Designing a minibinder against Cmr5

A binder for this site has to cover oily side chains while accommodating the charged and polar groups around them. The target is Cmr5, a CRISPR type III-B/RAMP module-associated protein from Caloramator, and its helices and loops mix leucine and isoleucine with lysine, glutamate and asparagine. Burying the first kind is generally favorable, but burying the second costs energy unless a partner replaces the water they lose.

Target sequence: MDKKKLLKEAESMVSFVKRNQYSNFFDHILNLIEIAENSSEDETERKQKFLKLLSLLKDDKNISILGGGKQVKQGLKDFIENHIMVRKYSDYQIANPRLQNLSLTELKYVFGWARRLAGK

Starting binder, 73 residues: MEEEFFEEFLEEIEELSGGDEFLKRELLRFYMNMVKFYGALKDSLTPREIRVFFRVFRREFRRIYREAKRRAQ

Folding the sequences together gives this model.
């Protein structure tokens, strides 16, 4: 795990939030990781579950469970679509090349730091 | 099994709201959205994952309750 690289990615995510004036939504993403990390002993399957949950969450009906106003919901949808770039083909994939090859464990580290940095 | 969880949740909402309509509305909004999200996910979740789902969203429910209670005062 290259923590320096992962911390830089967390900073990039916070820059996305600040540049677009969104509210902090990273708790919601970390909650989905918690569900997904218990789904299988296979890291690839856990990551697939997470990406599926994340893709479902961007639907307006689902995102409403998480509380927060328009800034949280719009930010989360835009982040999933345009920063992570979650795509569904035969399986779920991350199209962002800087995140594409990260394990779910590495993504948890990145989102955890993004939450802390964005909370400032 | 999941029906018992949802019934217990509704009972808890009535108990925690204590006649406060603002608080009840906030907790019911969370509940209805959680039910919709669960409905979208359930065909993709194992029984173990369903238990984790409810654990996570009970934690979120408690957070929403605390925030709504603070604002109701």
């Amino acid at each position: 795990m290259d923590k320096k690289k992962l911390l830089k990615e967390a900073e990039s995510m916070v820059s996305f939030v600040k540049r677009n004036q969104y509210s902090n939504f990273f708790d919601h993403i970390l909650n989905l990781i918690e569900i997904a990390e218990n789904s299988s002993e296979d890291e690839t399957e856990r990551k697939q579950k997470f990406l599926k949950l994340l893709s479902l969450l961007k639907d307006d009906k689902n995102i409403s469970i998480l509380g927060g106003g328009k800034q949280v919901k719009q930010g989360l949808k835009d982040f999933i679509e345009n920063h992570i770039m979650v795509r569904k083909y035969s399986d779920y994939q991350i199209a962002n090349p800087r995140l594409q090859n990260l394990s779910l464990t590495e993504l948890k580290y990145v989102f955890g730091w993004a939450r802390r940095l964005a909370g400032k | 099994m999941e029906e018992e969880f949802f019934e217990e949740f509704l009972e808890e909402i009535e108990e925690l709201s204590g006649g406060d309509e603002f608080l009840k509305r906030e907790l019911l909004r969370f509940y209805m959205n959680m039910v919709k999200f669960y409905g979208a996910l359930k065909d993709s979740l194992t029984p173990r994952e369903i238990r984790v789902f409810f654990r996570v969203f009970r934690r979120e429910f408690r957070r929403i309750y605390r925030e709504a209670k603070r604002r109701a005062q």

All structures and binding effects here are predictions, not measurements, and may be mistaken. Each mutant of the binder is compared with the parent sequence, meaning the best design up to that point.

1. S44H is predicted to be harmless, with no real gain. The binder's loop residue Ser44 hydrogen-bonds to target Lys49 through backbone. His44 keeps that bond and adds contact with target Lys52 and Leu56, but the extra surface seems to count for little, and Ser44 stays.

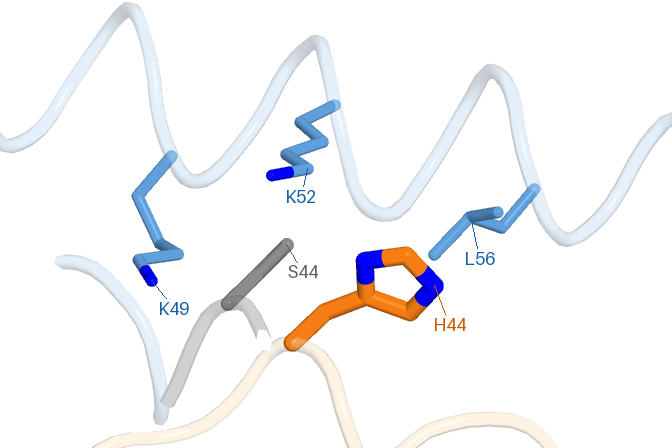
S44H beside target Lys49, Lys52 and Leu56, with the old side chain in gray, the new one in orange and target residues in blue. Throughout, dashed lines are the polar contacts of just the one model drawn; the text goes by what most predictions agree on, which may be fewer bonds.

2. F37M+A40I is predicted to be highly advantageous. In the binder's second helix, Phe37 lies against target Leu32, Leu57 and Ile65, whereas Met37 meets His28, Leu57 and Leu66. Binder Ala40 only grazes the target, but Ile40 reaches its Leu57, Asn62, Ile65 and Leu66. Binder Leu41 also picks up target Leu32, and binder Arg55 hydrogen-bonds to target Asn38. A flexible methionine beside a larger branched residue plausibly fits this oily patch better, though their shares cannot be separated. Both enter the parent sequence.

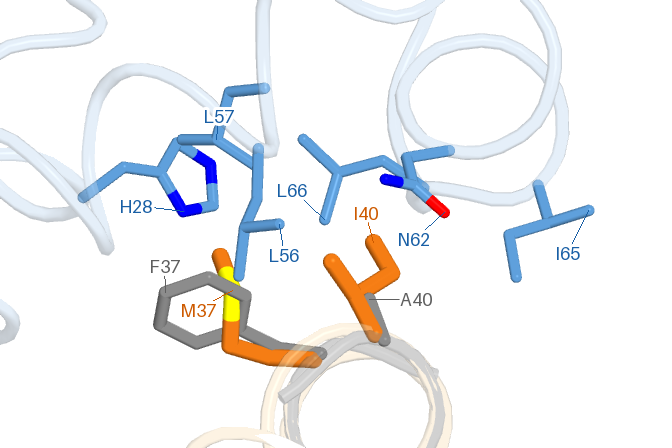
F37M+A40I with target His28, Leu56, Leu57, Asn62, Ile65 and Leu66, the old binder superimposed on the new pose.

3. N33D+K36R+Y38F+E60V is predicted to be tolerated. Binder position 33 trades contact with target Gly67 for a hydrogen bond to Asn24, and Arg36 rests on the target's Ile65, Leu66 and Gly67, which Lys36 only brushes. Binder position 38 makes no lasting contact either way. Val60 removes a negative charge near target Asp27, but binder Met37 slips off target Leu66. Gains and losses may cancel, and none of the four is kept.

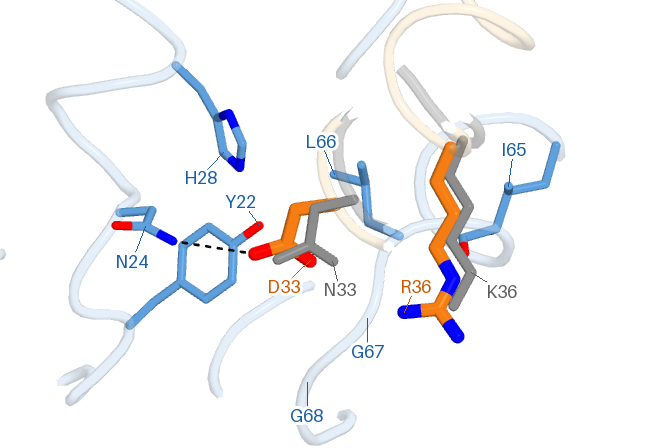
K36R and N33D among target Tyr22, Asn24, His28 and the stretch from Ile65 to Gly68.

4. For M37Q+V56T, the predicted effect is severely damaging. Binder Gln37 keeps target Leu66 but loses the His28 and Leu57 contacts of methionine. In the binder's third helix, Thr56 holds valine's place against target Asn31 and Glu34 and adds a hydrogen bond to the latter. Both mutations add polarity, and an amide in the oily patch is the likelier culprit, although neither is tested alone. The pair is dropped.

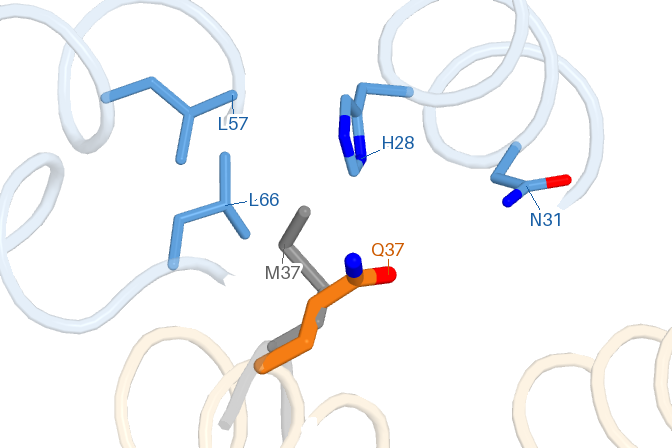
M37Q with target His28, Asn31, Leu57 and Leu66.

5. L45E+E49D is also predicted to be very harmful. In the parent sequence, loop residue Leu45 covers target Leu53, while binder Glu49 lies against target Ser39 and forms a salt bridge with target Lys49. The mutant cannot be placed reliably on the target, so its contacts are unknown. A charge facing leucine, a shorter reach toward lysine, or both could be responsible, and the parent sequence stands.

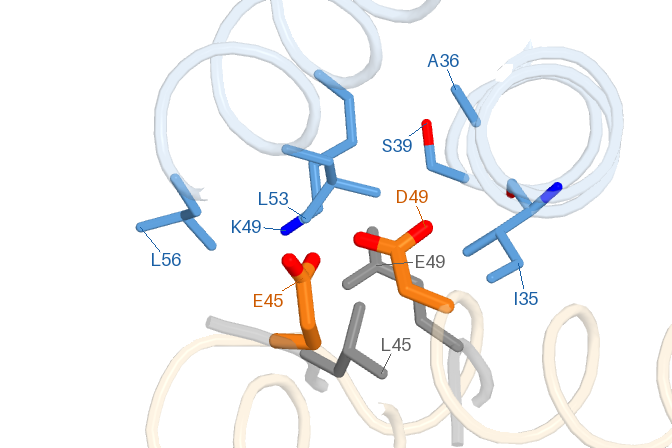
L45E+E49D superimposed on the parent's pose, near target Ile35, Ser39, Lys49 and Leu53.

6. N33L+R48N is predicted to be harmless. Binder Leu33 touches target His28 and Leu66 in place of asparagine's contact with Gly67. Binder Asn48 gives up arginine's hydrogen bond to the backbone of target Asn38 and only skims that residue. New nonpolar contact may offset the lost bond, and neither mutation is retained.

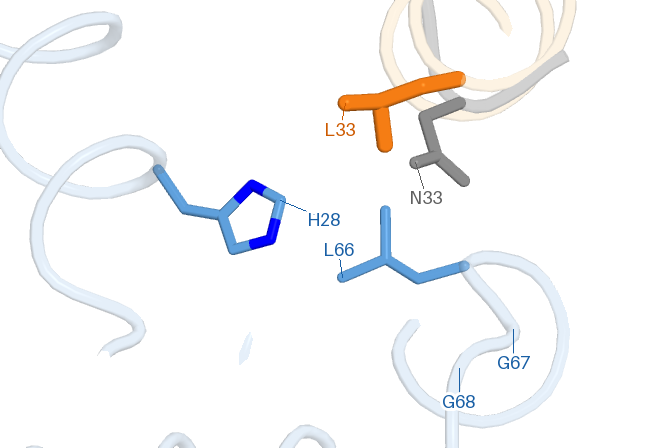
N33L beside target His28, Leu66, Gly67 and Gly68.

7. With E49L+E60V, the prediction is strongly damaging, and no dependable binding pose emerges. Binder Leu49 cannot make glutamate's salt bridge to target Lys49. Because E60V is tolerated as part of mutant 3, suspicion falls mainly on this lost charge pair. The parent sequence keeps both glutamates.

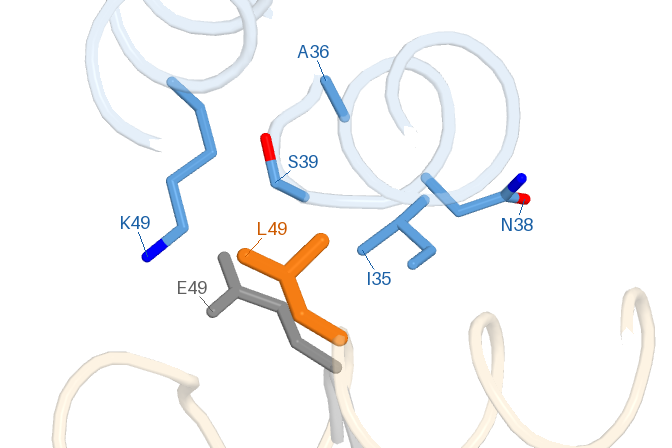
E49L superimposed on the parent's pose, near target Ile35, Asn38, Ser39 and Lys49.

8. L45F+F53V is predicted to do major harm. Binder Leu45 and Phe53 normally cover target Leu53 and Ile35, respectively, and the mutant's position on the target is uncertain. Both replacements are hydrophobic, so shape is the probable issue: a ring may crowd the loop, or valine may leave a gap. Neither is adopted.

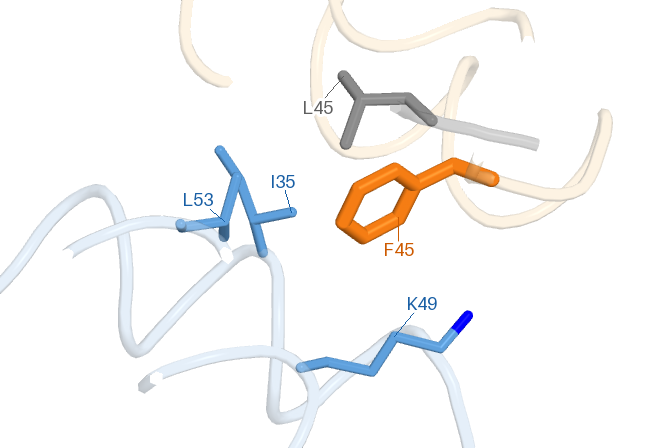
L45F with target Ile35, Lys49 and Leu53.

9. G39A is predicted to be helpful. Neither glycine nor alanine at this position in the binder's second helix makes sustained contact with the target, so the interface offers no explanation. Alanine favors helices much more than glycine does, and it may steady the helix carrying Met37 and Ile40. It joins the parent sequence.

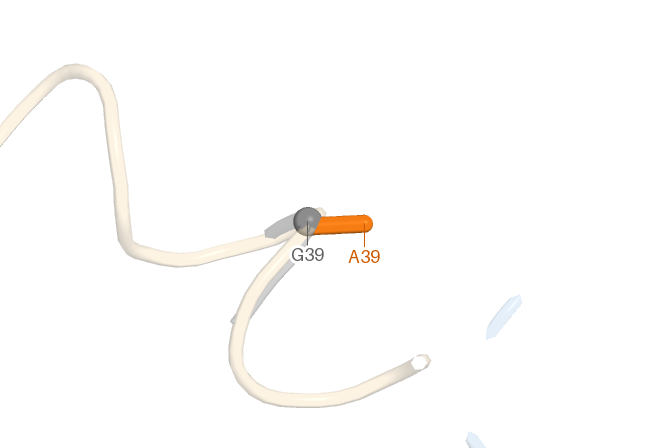
G39A, with no target residue close enough to show.

10. V56I is predicted to be tolerated, without a clear benefit. Binder Ile56 keeps valine's contacts with target Asn31 and Glu34 and extends to Ile35. Nearby contacts shuffle, with binder Glu49 gaining target Ile35 and binder Phe57 leaving target Asn31. There appears to be room for the extra carbon, but the parent sequence retains Val56.

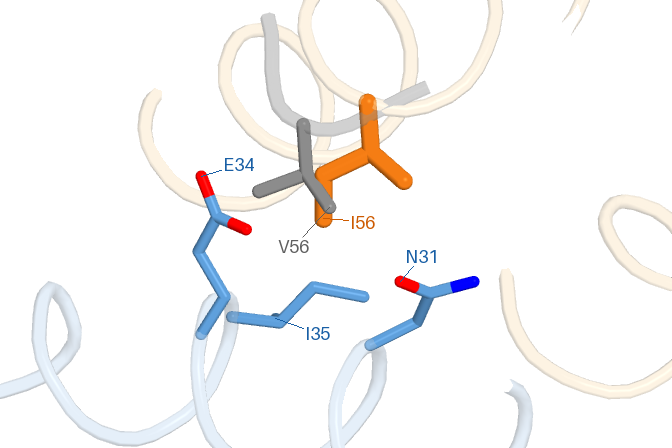
V56I against target Asn31, Glu34 and Ile35.

11. K24R makes no appreciable difference and is predicted to be harmless. It exchanges one positive side chain for another in the binder's second helix, and neither engages the target. Lys24 remains.

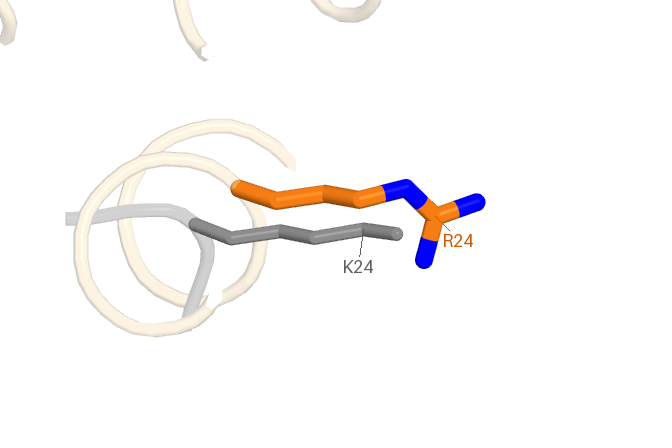
K24R, with no target residue near enough to draw.

12. E60S is likewise predicted to be tolerated. Binder Glu60 sits near the like charge of target Asp27, whereas Ser60 hydrogen-bonds to both Asp27 and Asn31. That looks like better chemistry, but other contacts shift too, with binder Met37 losing target Leu66 and binder Leu41 losing target Leu32. No net gain results, so Glu60 stays.

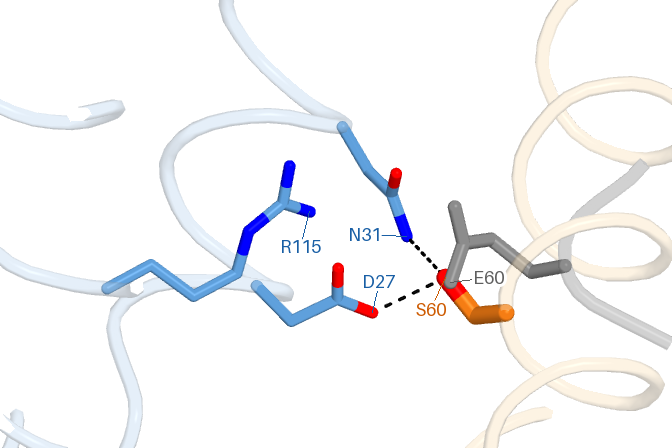
E60S with target Asp27, Asn31 and Arg115.

13. K36L+L45F is predicted to be badly damaging. In the parent sequence, binder Lys36 leans on target Ile65 and binder Leu45 on target Leu53, while the mutant yields no trustworthy pose. L45F also appears in mutant 8, which suggests that a ring fits poorly there, though K36L may contribute. Both are discarded.

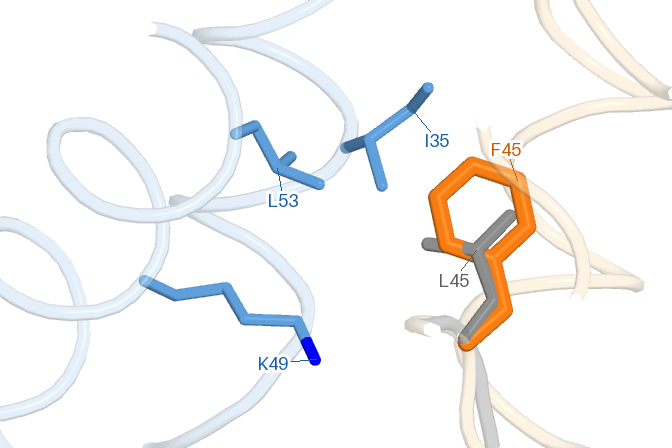
L45F near target Ile35, Lys49 and Leu53.

14. The combination N33E+S44N+F57K+I64V is predicted to be advantageous. Binder Asn33 only skirts target Gly67 and Gly68, but the longer Glu33 hydrogen-bonds to their backbone, which glycine leaves accessible. Binder Asn44 preserves the backbone bond to target Lys49 and adds contact with Leu56. Binder Lys57 loses most of phenylalanine's contact with target Asn31, and position 64 remains off the interface. The new loop contacts are plausible contributors, but no single mutation can take the credit. All four are carried forward.

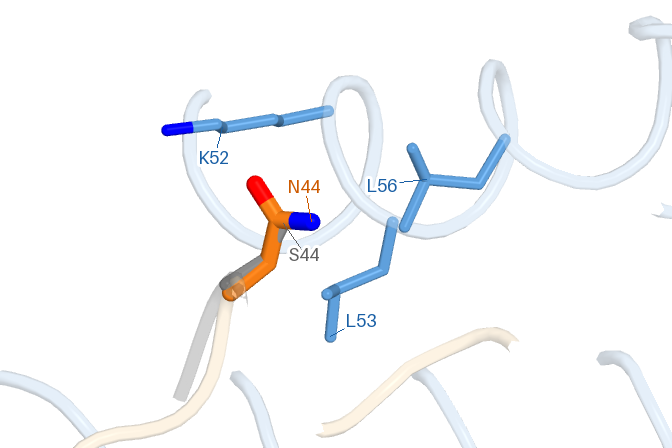
S44N alongside target Lys52, Leu53 and Leu56.

15. E33D+R59N is predicted to be harmless. The shorter binder Asp33 still touches target Gly67 but loses the backbone hydrogen bonds, and binder Asn59 gives up arginine's salt bridge to target Glu34. Neither interaction seems essential, which is a caution against attributing the previous gain to Glu33's bonds. The parent sequence is unchanged.

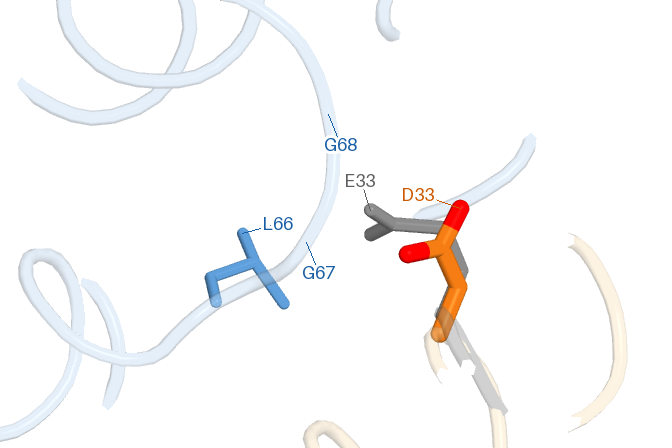
E33D next to target Leu66, Gly67 and Gly68.

16. E33W+E49M+V52L+F53T is predicted to be seriously harmful. Binder Trp33 leaves the glycine loop for target His28, Asn31 and Ile35. Binder Met49 keeps target Ser39 but loses Ile35 and the Lys49 salt bridge. Binder Leu52 holds only target Asn38, where valine also meets Glu34 and Ile35. Binder Thr53 stays on target Ile35, adding Glu34 and a hydrogen bond to Asn38. Binder Leu41 and Leu45 also lose their usual partners. The interface appears to shift, with new contacts failing to repay the losses, and the set is rejected.

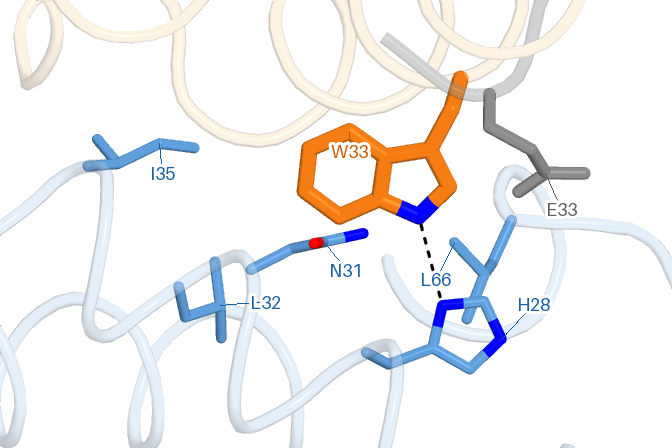
E33W with target His28, Asn31, Leu32, Ile35 and Leu66, the old binder superimposed on the new pose.

17. K36Y+I40V+L41P+R59Y carries a heavily damaging prediction, with no credible pose to inspect. The mutations replace binder Lys36 and Ile40 at the patch around target Leu66, binder Leu41 on target Leu32, and the Arg59 bridge to target Glu34. Proline is a natural suspect because it disrupts helices, and valine may underfill the patch, but the causes cannot be separated. None is kept.

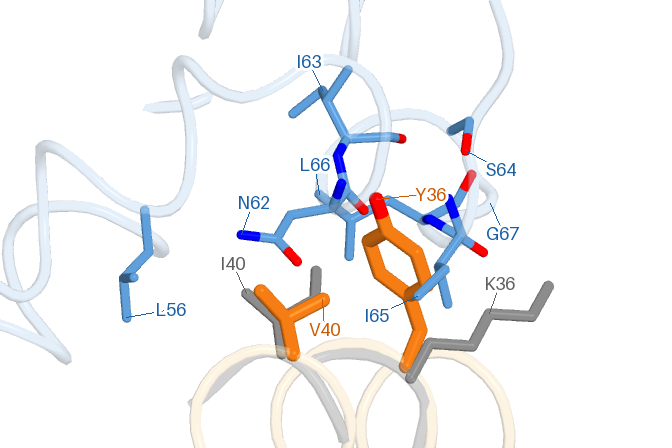
K36Y+I40V superimposed on the parent's pose, beside target Leu56 and the stretch from Asn62 to Gly67.

18. F22Y+V56I is predicted to be helpful. Binder Ile56 again adds target Ile35 to valine's contacts with Asn31 and Glu34, and binder Arg63 no longer lies near the like charge of target Arg115. Position 22, in the binder's second helix, has no persistent target contact as either residue. Since V56I alone is neutral in mutant 10, the gain may involve Tyr22 or the changed parent sequence, and the contacts do not settle it. Both mutations are kept.

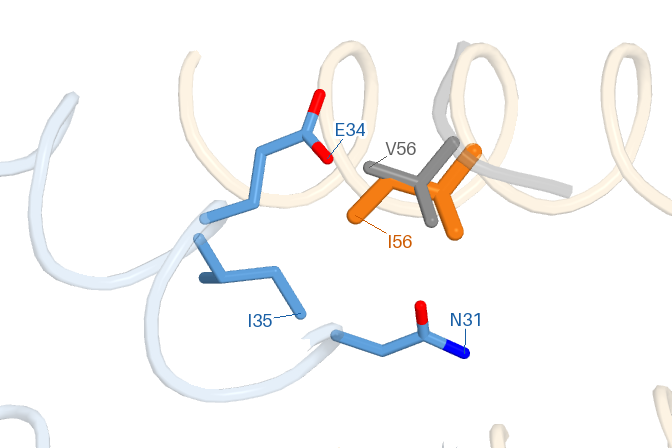
V56I beside target Asn31, Glu34 and Ile35.

Mutant 18 is the best design overall, with a confidently modelled interface and a large predicted advantage over the start. It carries F22Y+N33E+F37M+G39A+A40I+S44N+V56I+F57K+I64V.

Final binder: MEEEFFEEFLEEIEELSGGDEYLKRELLRFYMEMVKMYAILKDNLTPREIRVFFRIKRREFRRVYREAKRRAQ

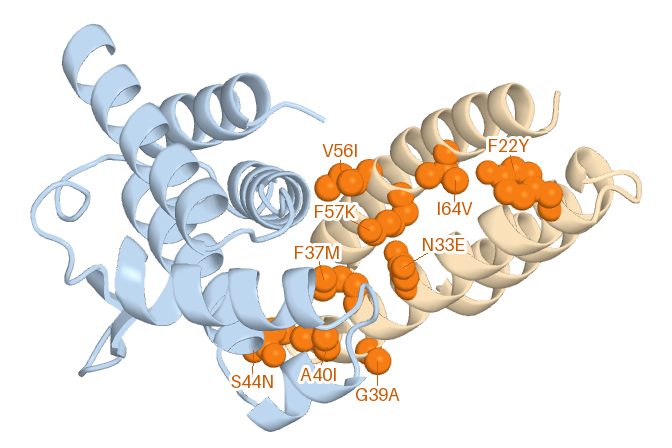
The final complex, with the target in pale blue, the binder in pale orange and side chains that differ from the start as orange spheres.

For this target, the predictions favor well-fitted nonpolar side chains on the binder's second helix and the loop after it. Met37 and Ile40 cover the patch around target Leu57, Ile65 and Leu66, Leu41 meets target Leu32, and Leu45 meets target Leu53. On the third helix, binder Val52, Phe53 and Ile56 gather around target Ile35. Alanine is preferred to glycine at binder position 39, probably for the helix's sake.

Among polar contacts, the predictions most consistently favor binder Glu49 paired with target Lys49, since every mutant that replaces it fares much worse, always alongside other mutations. Binder Arg55 and Arg59 pair with target Glu34, although Arg59 appears replaceable, and binder positions 33, 44, 48 and 60 allow some variety. The changes to avoid, all judged from combined mutations, are a polar residue at binder position 37, a charge or ring at 45, a shorter or uncharged residue at 49, a small one at 53 and proline at 41.